Mutational series of a minibinder against a dirigent protein

The target is a dirigent protein from flowering plants (Mesangiospermae), or possibly one domain of it. The site is a surface of β-strands bordered by loops and a short helix, with a mix of hydrophobic and polar side chains.

Target sequence: MAPFKTSFTILAAFFSLTFLTTIKSETLFARELSAPDQFGLKTEKMTHLRFYLHDIVTAQHPTAVPVAQAATTNTSSTSFGLVLVIDDPLTVGPDLNSTLVGRAQGMFVMSSQSEVSLTMMMNLVFTEGAYKGSTLSVLAQNLVLKNPRELAIVGGTGVFRFARGYIQLRTHTINMTTLNAIVKYDAYALHY

Starting binder, 87 residues: MSERRKRILRNLEKIFSDGGLLENVPLKQILIHSLLNGPLDSQEEFLEALYRQAEDPDQKRAIERALKKVREAMASGRDIKDILAED

Backbone model:
């Protein structure tokens, strides 16, 4: 962005020299940019990311925890008002010891008084590779009784600025003794 | 983790193993939370709501198994965790 803040040390403006104050007095809150392609909006591309999310119930610090509920949640027929926070590792392969690529961080909320339904709000935060430091943002209804096949990608940061798209989820394994779960994510991000 | 808790988790897995109910990690966490907390009549109502929403026969069977356990606890006056720890 070309700065409309002048490099004139405005703070050093002399009160007897009104000449300096007349050079610039415009509001800097907003400015229309004349060329959207300056933000890389020329050619869209689709990036496919595959990784495995680990829900670890048996950790010393479980990767998903209930953090809030309404006074009536435990007597609600839909568990309305329950909030859980997640911080789940994402790995290249289904083994937890395979290379870490990021973390899924956010929350899910039981958000209906009439149905068992939830809203997921999370960031996929990438920590390795070409996408290190970038995120994809998810805001999605989770259809609890359908195999949750698809979550919406509603944004992103870094490489994924202006991203939109979807994620397909498939359970890889569930440990029968612990209920620890490994979920395969196939994310399809449209971005520039 | 105690042997009792391991048995509870194994039996929850058996109850919900059909129809992909445990594939939905948020739902899995909610099922664990709901069946280990709250009064039995609220647990029953939750499972009945799930049953009405389910379209997959495998999901309905899994929910029916869970309902049977809750109703057994209600009829016997026992904590659901005690029922889930059996076997």
């Amino acid at each position: 962005m070309a700065p409309f803040k002048t490099s004139f040390t405005i703070l050093a403006a002399f009160f007897s020299l009104t000449f300096l104050t007349t050079i610039k007095s415009e509001t800097l809150f907003a400015r229309e940019l004349s060329a959207p392609d300056q933000f890389g909006l020329k050619t869209e591309k689709m990036t496919h990311l595959r990784f495995y999310l680990h829900d670890i119930v048996t950790a010393q610090h479980p990767t998903a925890v209930p953090v809030a509920q309404a006074a009536t949640t435990n007597t609600s027929s839909t568990s309305f008002g329950l909030v859980l926070v997640i911080d789940d590792p994402l790995t290249v392969g289904p083994d937890l010891n395979s290379t870490l690529v990021g973390r899924a961080q956010g929350m899910f909320v039981m958000s209906s008084q009439s149905e068992v339904s939830l809203t997921m709000m999370m960031n996929l935060v990438f920590t390795e590779g070409a996408y290190k430091g970038s995120t994809l943002s998810v805001l999605a209804q989770n259809l609890v009784l359908k195999n949750p096949r698809e979550l919406a990608i509603v944004g992103g940061t870094g490489v994924f600025r202006f991203a939109r798209g979807y994620i397909q989820l498939r359970t890889h394994t569930i440990n029968m003794t612990t209920l620890n779960a490994i979920v395969k994510y196939d994310a399809y991000a449209l971005h520039y | 983790m105690s042997e009792r808790r391991k048995r509870i988790l194994r039996n929850l897995e058996k109850i919900f193993s059909d129809g992909g109910l445990l594939e939905n990690v948020p739902l899995k966490q909610i099922l664990i939370h709901s069946l280990l907390n709250g009064p039995l009549d609220s647990q029953e109502e939750f499972l009945e709501a799930l049953y009405r929403q389910a379209e997959d026969p495998d999901q309905k069977r899994a929910i029916e198994r869970a309902l049977k356990k809750v109703r057994e606890a209600m009829a016997s006056g026992r904590d659901i965790k005690d029922i889930l720890a059996e076997d």

All structures and outcomes here come from modelling, and none has been checked by experiment. Each design is compared with the parent sequence, meaning the best so far, and mutations carry forward only where stated.

When p.Leu50Val is introduced into the parent sequence, predicted binding is weakened. Leu50, in binder helix 3, rests against target Val116 and Leu145, and the variant cannot be placed reliably. The shorter, β-branched valine probably falls short of this hydrophobic pair.

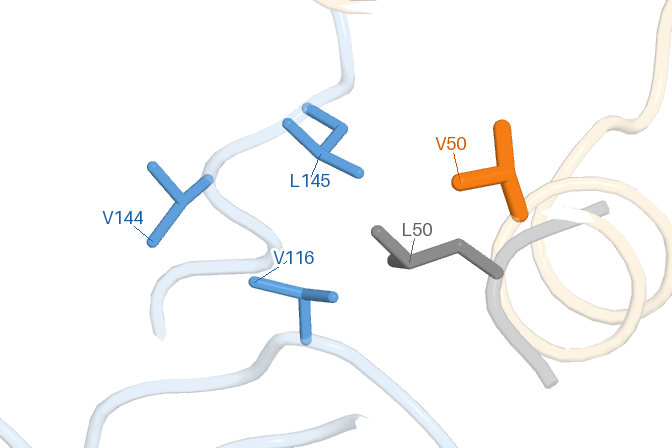
Mutation p.Leu50Val, with the old side chain in gray, the new one in orange, and target Val116, Val144 and Leu145 in blue. Dashes in these pictures mark polar contacts in a single prediction; the discussion ignores those that don't recur across predictions.

For p.Leu9Lys, p.Pro39Leu and p.Glu45Tyr together, the computed call is much worse. The original residues touch target Leu179, Thr75 and Ser77, respectively, and no dependable complex remains. A lysine charge beside Leu179 could be costly, but the three effects cannot be separated.

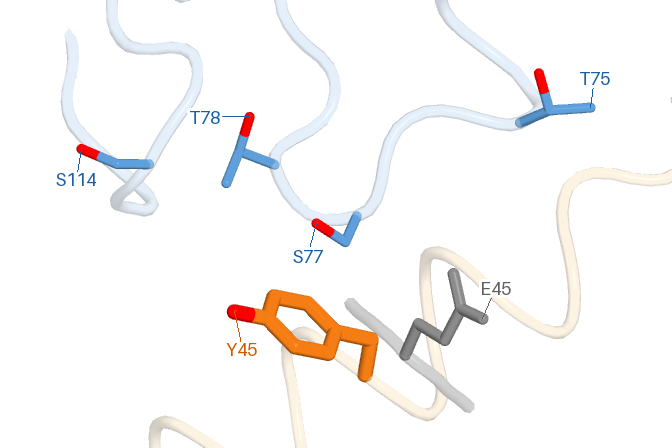
Mutation p.Glu45Tyr, overlaid on the parent pose near target Thr75, Ser77 and Thr78.

Predicted binding under p.Gly38Pro, p.Phe46Ser and p.Gln59Tyr is severely impaired. Binder Gly38 only grazes the target, whereas Phe46 covers target Thr78, Ser79 and Val116, and binder Gln59 hydrogen-bonds to the backbone of target Leu145. The new arrangement is uncertain; losing the aromatic ring is one plausible cause.

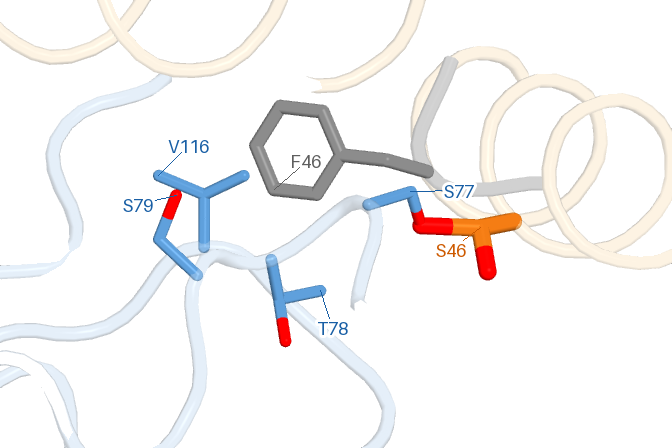
Mutation p.Phe46Ser beside target Thr78, Ser79 and Val116.

Modelled binding after p.Ala54Leu deteriorates. Ala54 sits in a binder loop, just brushing target Leu145. Leucine may be too bulky there, though without a trustworthy pose the contacts offer no explanation.

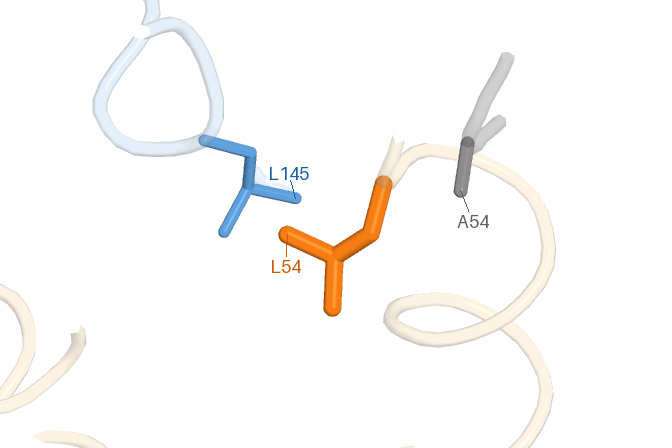
Mutation p.Ala54Leu beside target Leu145.

The expected effect on affinity of p.Pro26Tyr, p.Glu45His and p.Ile63Trp is strongly detrimental. Pro26, in binder helix 2, nestles against target Phe108, Leu118 and Met120, while the other two meet Ser77 and, faintly, Leu145. The variant has no clear placement, perhaps because tyrosine overfills the space that suits proline.

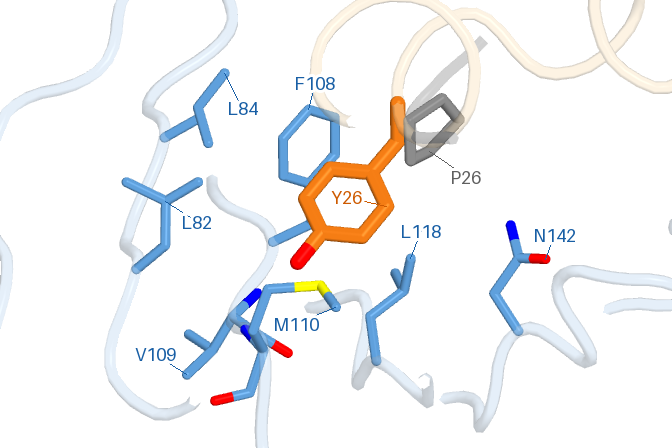
Mutation p.Pro26Tyr, overlaid on the parent pose near target Phe108, Met110 and Leu118.

When p.Phe46Tyr alone is introduced, predicted binding is greatly weakened. The only addition is a hydroxyl, yet the modelled complex becomes unreliable. The space among target Thr78, Ser79 and Val116 seems unable to accommodate a longer side chain with a polar tip.

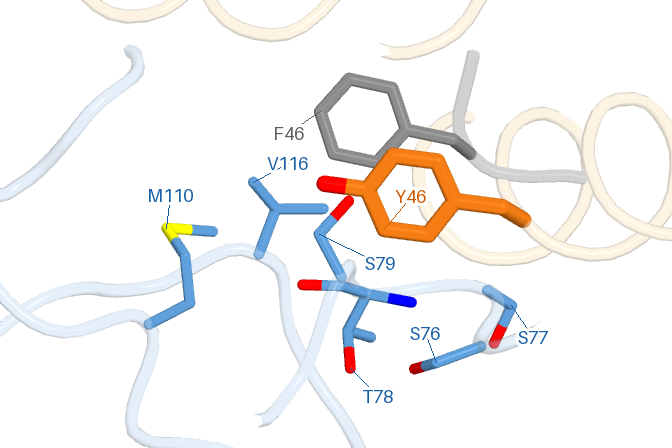
Mutation p.Phe46Tyr, overlaid on the parent pose near target Thr78, Ser79 and Val116.

For p.Gln29Met with p.Ile32Tyr, the computed call is worse. In binder helix 2, Gln29 hydrogen-bonds to target Asp55, and Ile32 leans on target Leu179. The new contacts are unresolved, but methionine cannot donate that bond and tyrosine may crowd the leucine.

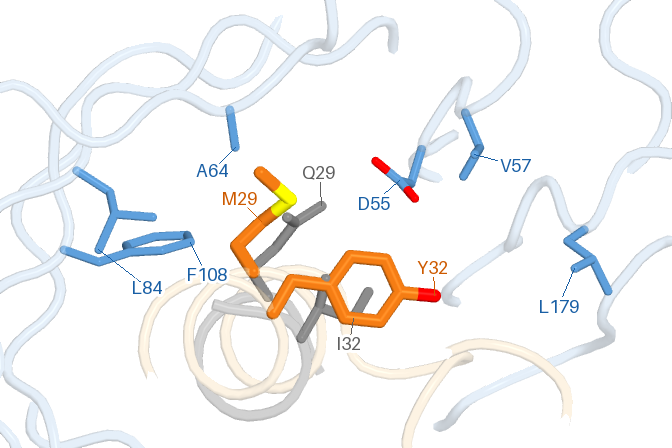
Mutations p.Gln29Met and p.Ile32Tyr near target Asp55, Ala64 and Leu179.

Predicted binding under p.Glu45Arg is greatly improved. Glutamate, in binder helix 3, touches only target Ser77. Arginine keeps that contact, lies along Thr75 and hydrogen-bonds to the Asn74 backbone. Binder Ser42 shifts from target Thr75 to Asn74, while binder Ser34 loses its bond to target Ser79. The gain probably reflects arginine's reach and its ability to donate to a carbonyl, which glutamate lacks. This design becomes the parent sequence.

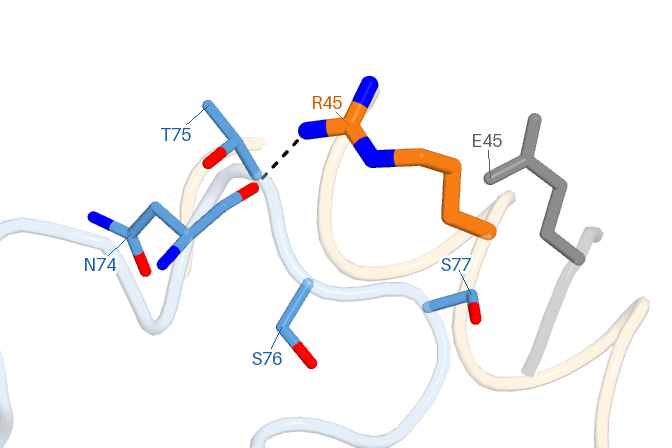
Mutation p.Glu45Arg beside target Asn74, Thr75 and Ser77.

Modelled binding after p.Pro39Thr deteriorates sharply. The binder's loop proline sits against target Asn74, which threonine hardly reaches. Binder Ser42 also loses its packing there, and Arg45 its hydrogen bond, suggesting that proline's rigidity positions these neighbours.

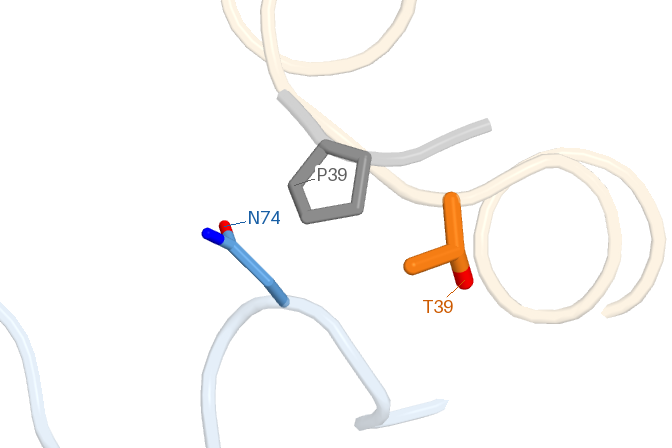
Mutation p.Pro39Thr beside target Asn74.

The expected effect on affinity of p.Arg10Lys, p.Lys28Leu and p.Pro39Thr is strongly detrimental. Binder Lys28 forms a salt bridge with target Asp55 and bonds to the Leu179 backbone; leucine trades both for contact with Met176. Binder position 10 loses only a marginal contact. Since p.Pro39Thr is harmful alone, the cost of the lost salt bridge is unknown.

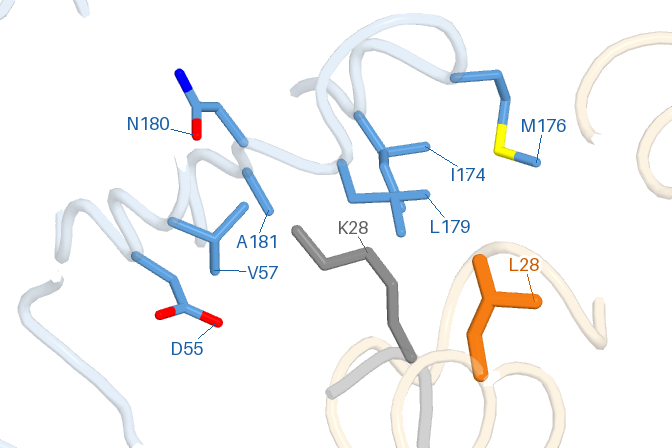
Mutation p.Lys28Leu near target Asp55, Met176 and Leu179.

When p.Leu22Pro and p.Gln53Lys are introduced, predicted binding is greatly weakened. Binder Leu22 skims target Ile174 and Leu179, while binder Gln53 bonds to the backbone of target Val116. No credible pose emerges. Proline may distort its loop, or lysine may be a poor substitute for the neutral amide.

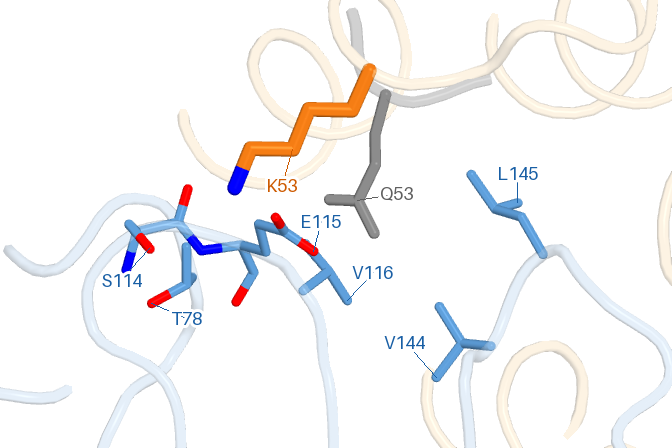
Mutation p.Gln53Lys, overlaid on the parent pose near target Glu115, Val116 and Leu145.

For p.Gln59Glu, the computed call is worse. Gln59, in binder helix 4, lies against target Leu145 and bonds to its backbone, whereas glutamate scarcely makes contact. The two are similar in size, so the likely cause is exchanging a hydrogen-bond donor for a negative charge.

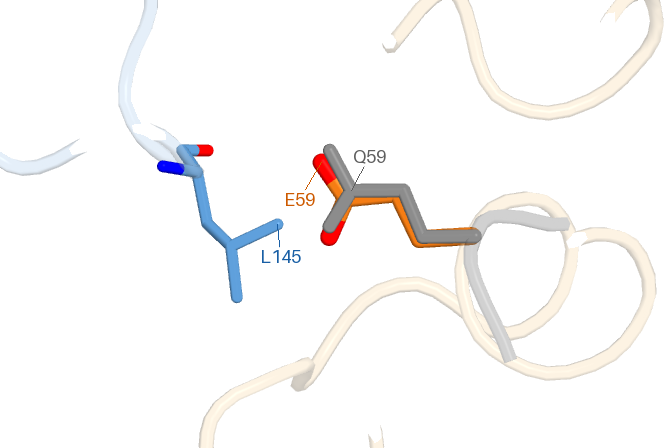
Mutation p.Gln59Glu beside target Leu145.

Predicted binding under p.Leu22His and p.Gln53Phe is severely impaired. Phenylalanine cannot reproduce glutamine's bond to the backbone of target Val116, and histidine brings polarity near target Ile174 and Leu179. Either could matter, and the bound geometry is too doubtful to tell.

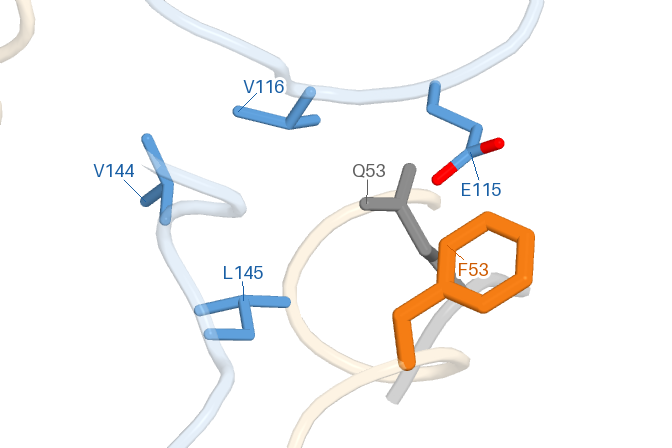
Mutation p.Gln53Phe near target Glu115, Val116 and Leu145.

Modelled binding after p.His33Tyr and p.Ser42Ala deteriorates. In binder helix 2, tyrosine keeps histidine's contact with target Pro66 and adds Leu82. Alanine still touches target Asn74 but lacks the hydroxyl that bonds to its backbone, a loss that may outweigh the added packing.

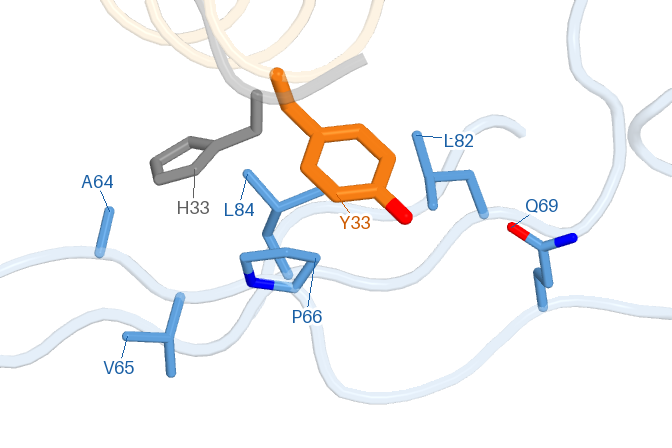
Mutation p.His33Tyr near target Pro66, Gln69 and Leu82.

The expected effect on affinity of p.Pro26Trp, p.His33Asn and p.Leu50Met is strongly detrimental. These positions face target Phe108, Pro66 and the Val116–Leu145 pair, respectively, and the variant finds no convincing fit. A large ring replacing binder Pro26 is again suspect, though not tested alone.

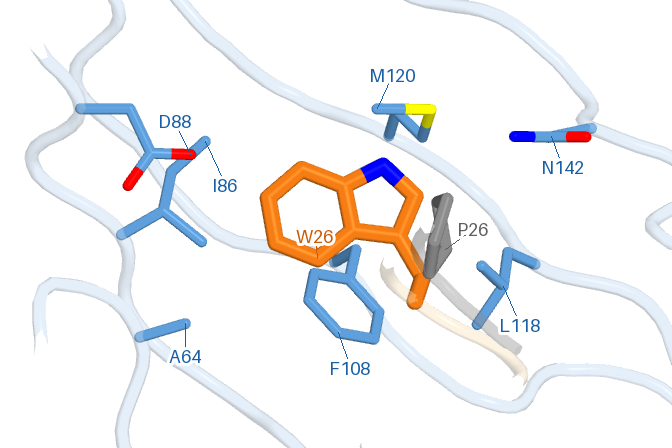
Mutation p.Pro26Trp near target Phe108, Leu118, Met120 and Asn142.

When p.Met1Gln and p.Phe46Asn are introduced, predicted binding is greatly weakened. The binder's terminal methionine touches target Thr58, and the variant's contacts cannot be assigned. Given the earlier changes at binder position 46, small, polar asparagine probably fails to replace the ring against target Thr78 and Val116.

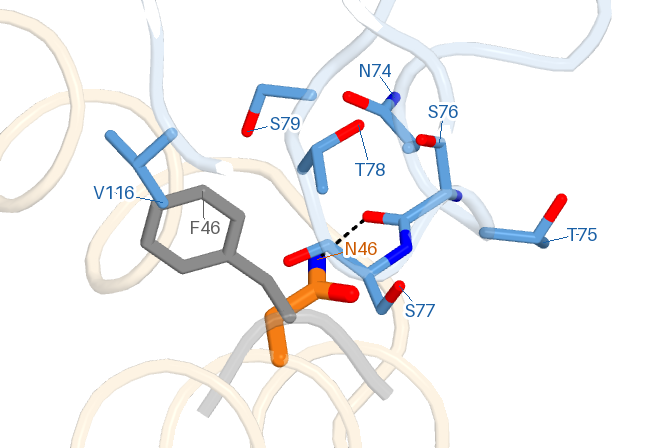
Mutation p.Phe46Asn near target Thr78, Ser79 and Val116.

For p.Ile30Val with p.Ser34Ile, the computed call is better. In binder helix 2, valine keeps contact with target Met110 and exchanges Leu84 for Leu82. Isoleucine lightly meets target Ser79, where serine has no stable contact, and binder Glu23 gains a bond to target Asn147. The helix may seat more comfortably, but neither mutation can be credited alone. Both enter the parent sequence.

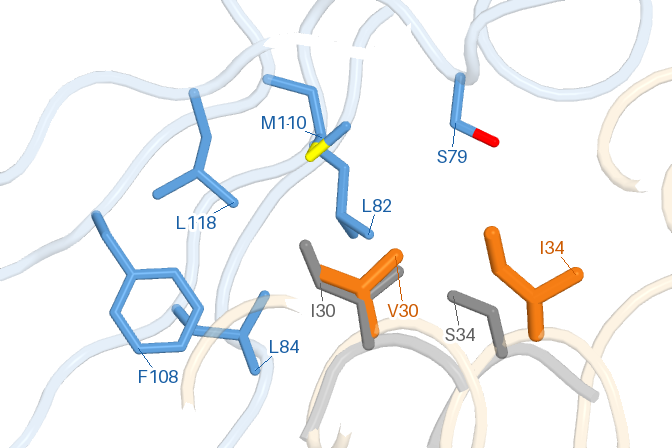
Mutations p.Ile30Val and p.Ser34Ile near target Ser79, Leu82, Leu84 and Met110.

Predicted binding under p.Glu13Gly, p.His33Tyr and p.Lys81Glu is improved. Tyrosine retains packing against target Pro66 and Leu82 and adds a hydrogen bond to Gln69. Glycine, in binder helix 1, gives up most contact with target Met176 and Leu179, while binder Arg10 gains a backbone-to-backbone bond with target Thr177. Binder position 81 stays off the interface. The new bonds may explain the gain, and tyrosine now appears with binder Ser42 intact, but no contribution is isolated. All three are kept.

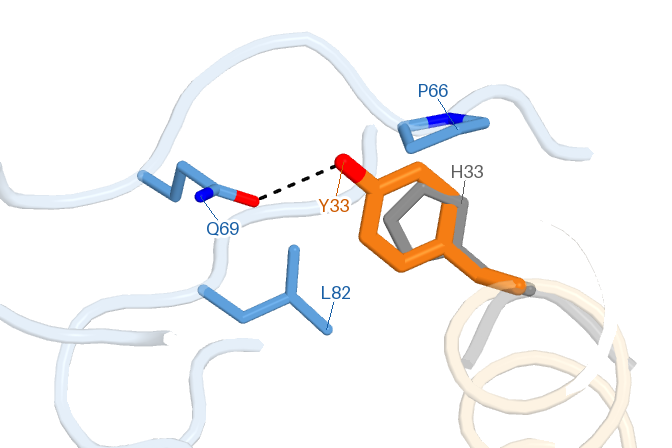
Mutation p.His33Tyr beside target Pro66, Gln69 and Leu82.

This last design is the best overall, with a confidently modelled interface and predicted binding far better than the start. It carries p.Glu13Gly, p.Ile30Val, p.His33Tyr, p.Ser34Ile, p.Glu45Arg and p.Lys81Glu.

Final sequence: MSERRKRILRNLGKIFSDGGLLENVPLKQVLIYILLNGPLDSQERFLEALYRQAEDPDQKRAIERALKKVREAMASGRDIEDILAED

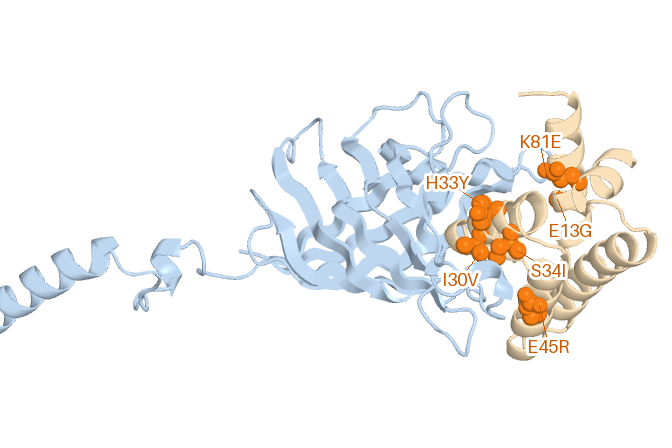
The final complex, with the target in pale blue, the binder in pale orange and side chains that differ from the start as orange spheres.

The predictions favor a binder with closely fitted hydrophobic side chains. Compact Pro26 and Val30 lie on the target strands around Phe108 and Met110, while binder Phe46 and Leu50 both meet target Val116. Single mutations argue against tyrosine at binder position 46, valine at 50 and leucine at 54. Large aromatics at 26 are disfavored too, though seen only in combinations.

Around this core, the predictions favor hydrogen-bond donors that reach the target backbone: binder Arg45 and Ser42 at target Asn74, apparently positioned by binder Pro39, and binder Gln53 and Gln59 at target Val116 and Leu145. The evidence is most direct for Arg45, Pro39 and Gln59. With less certainty, the models also favor binder Lys28 and Gln29 at target Asp55, and binder Tyr33 at target Gln69. The changes to avoid are those that loosen the proline loop or replace these donors with acidic or nonpolar side chains.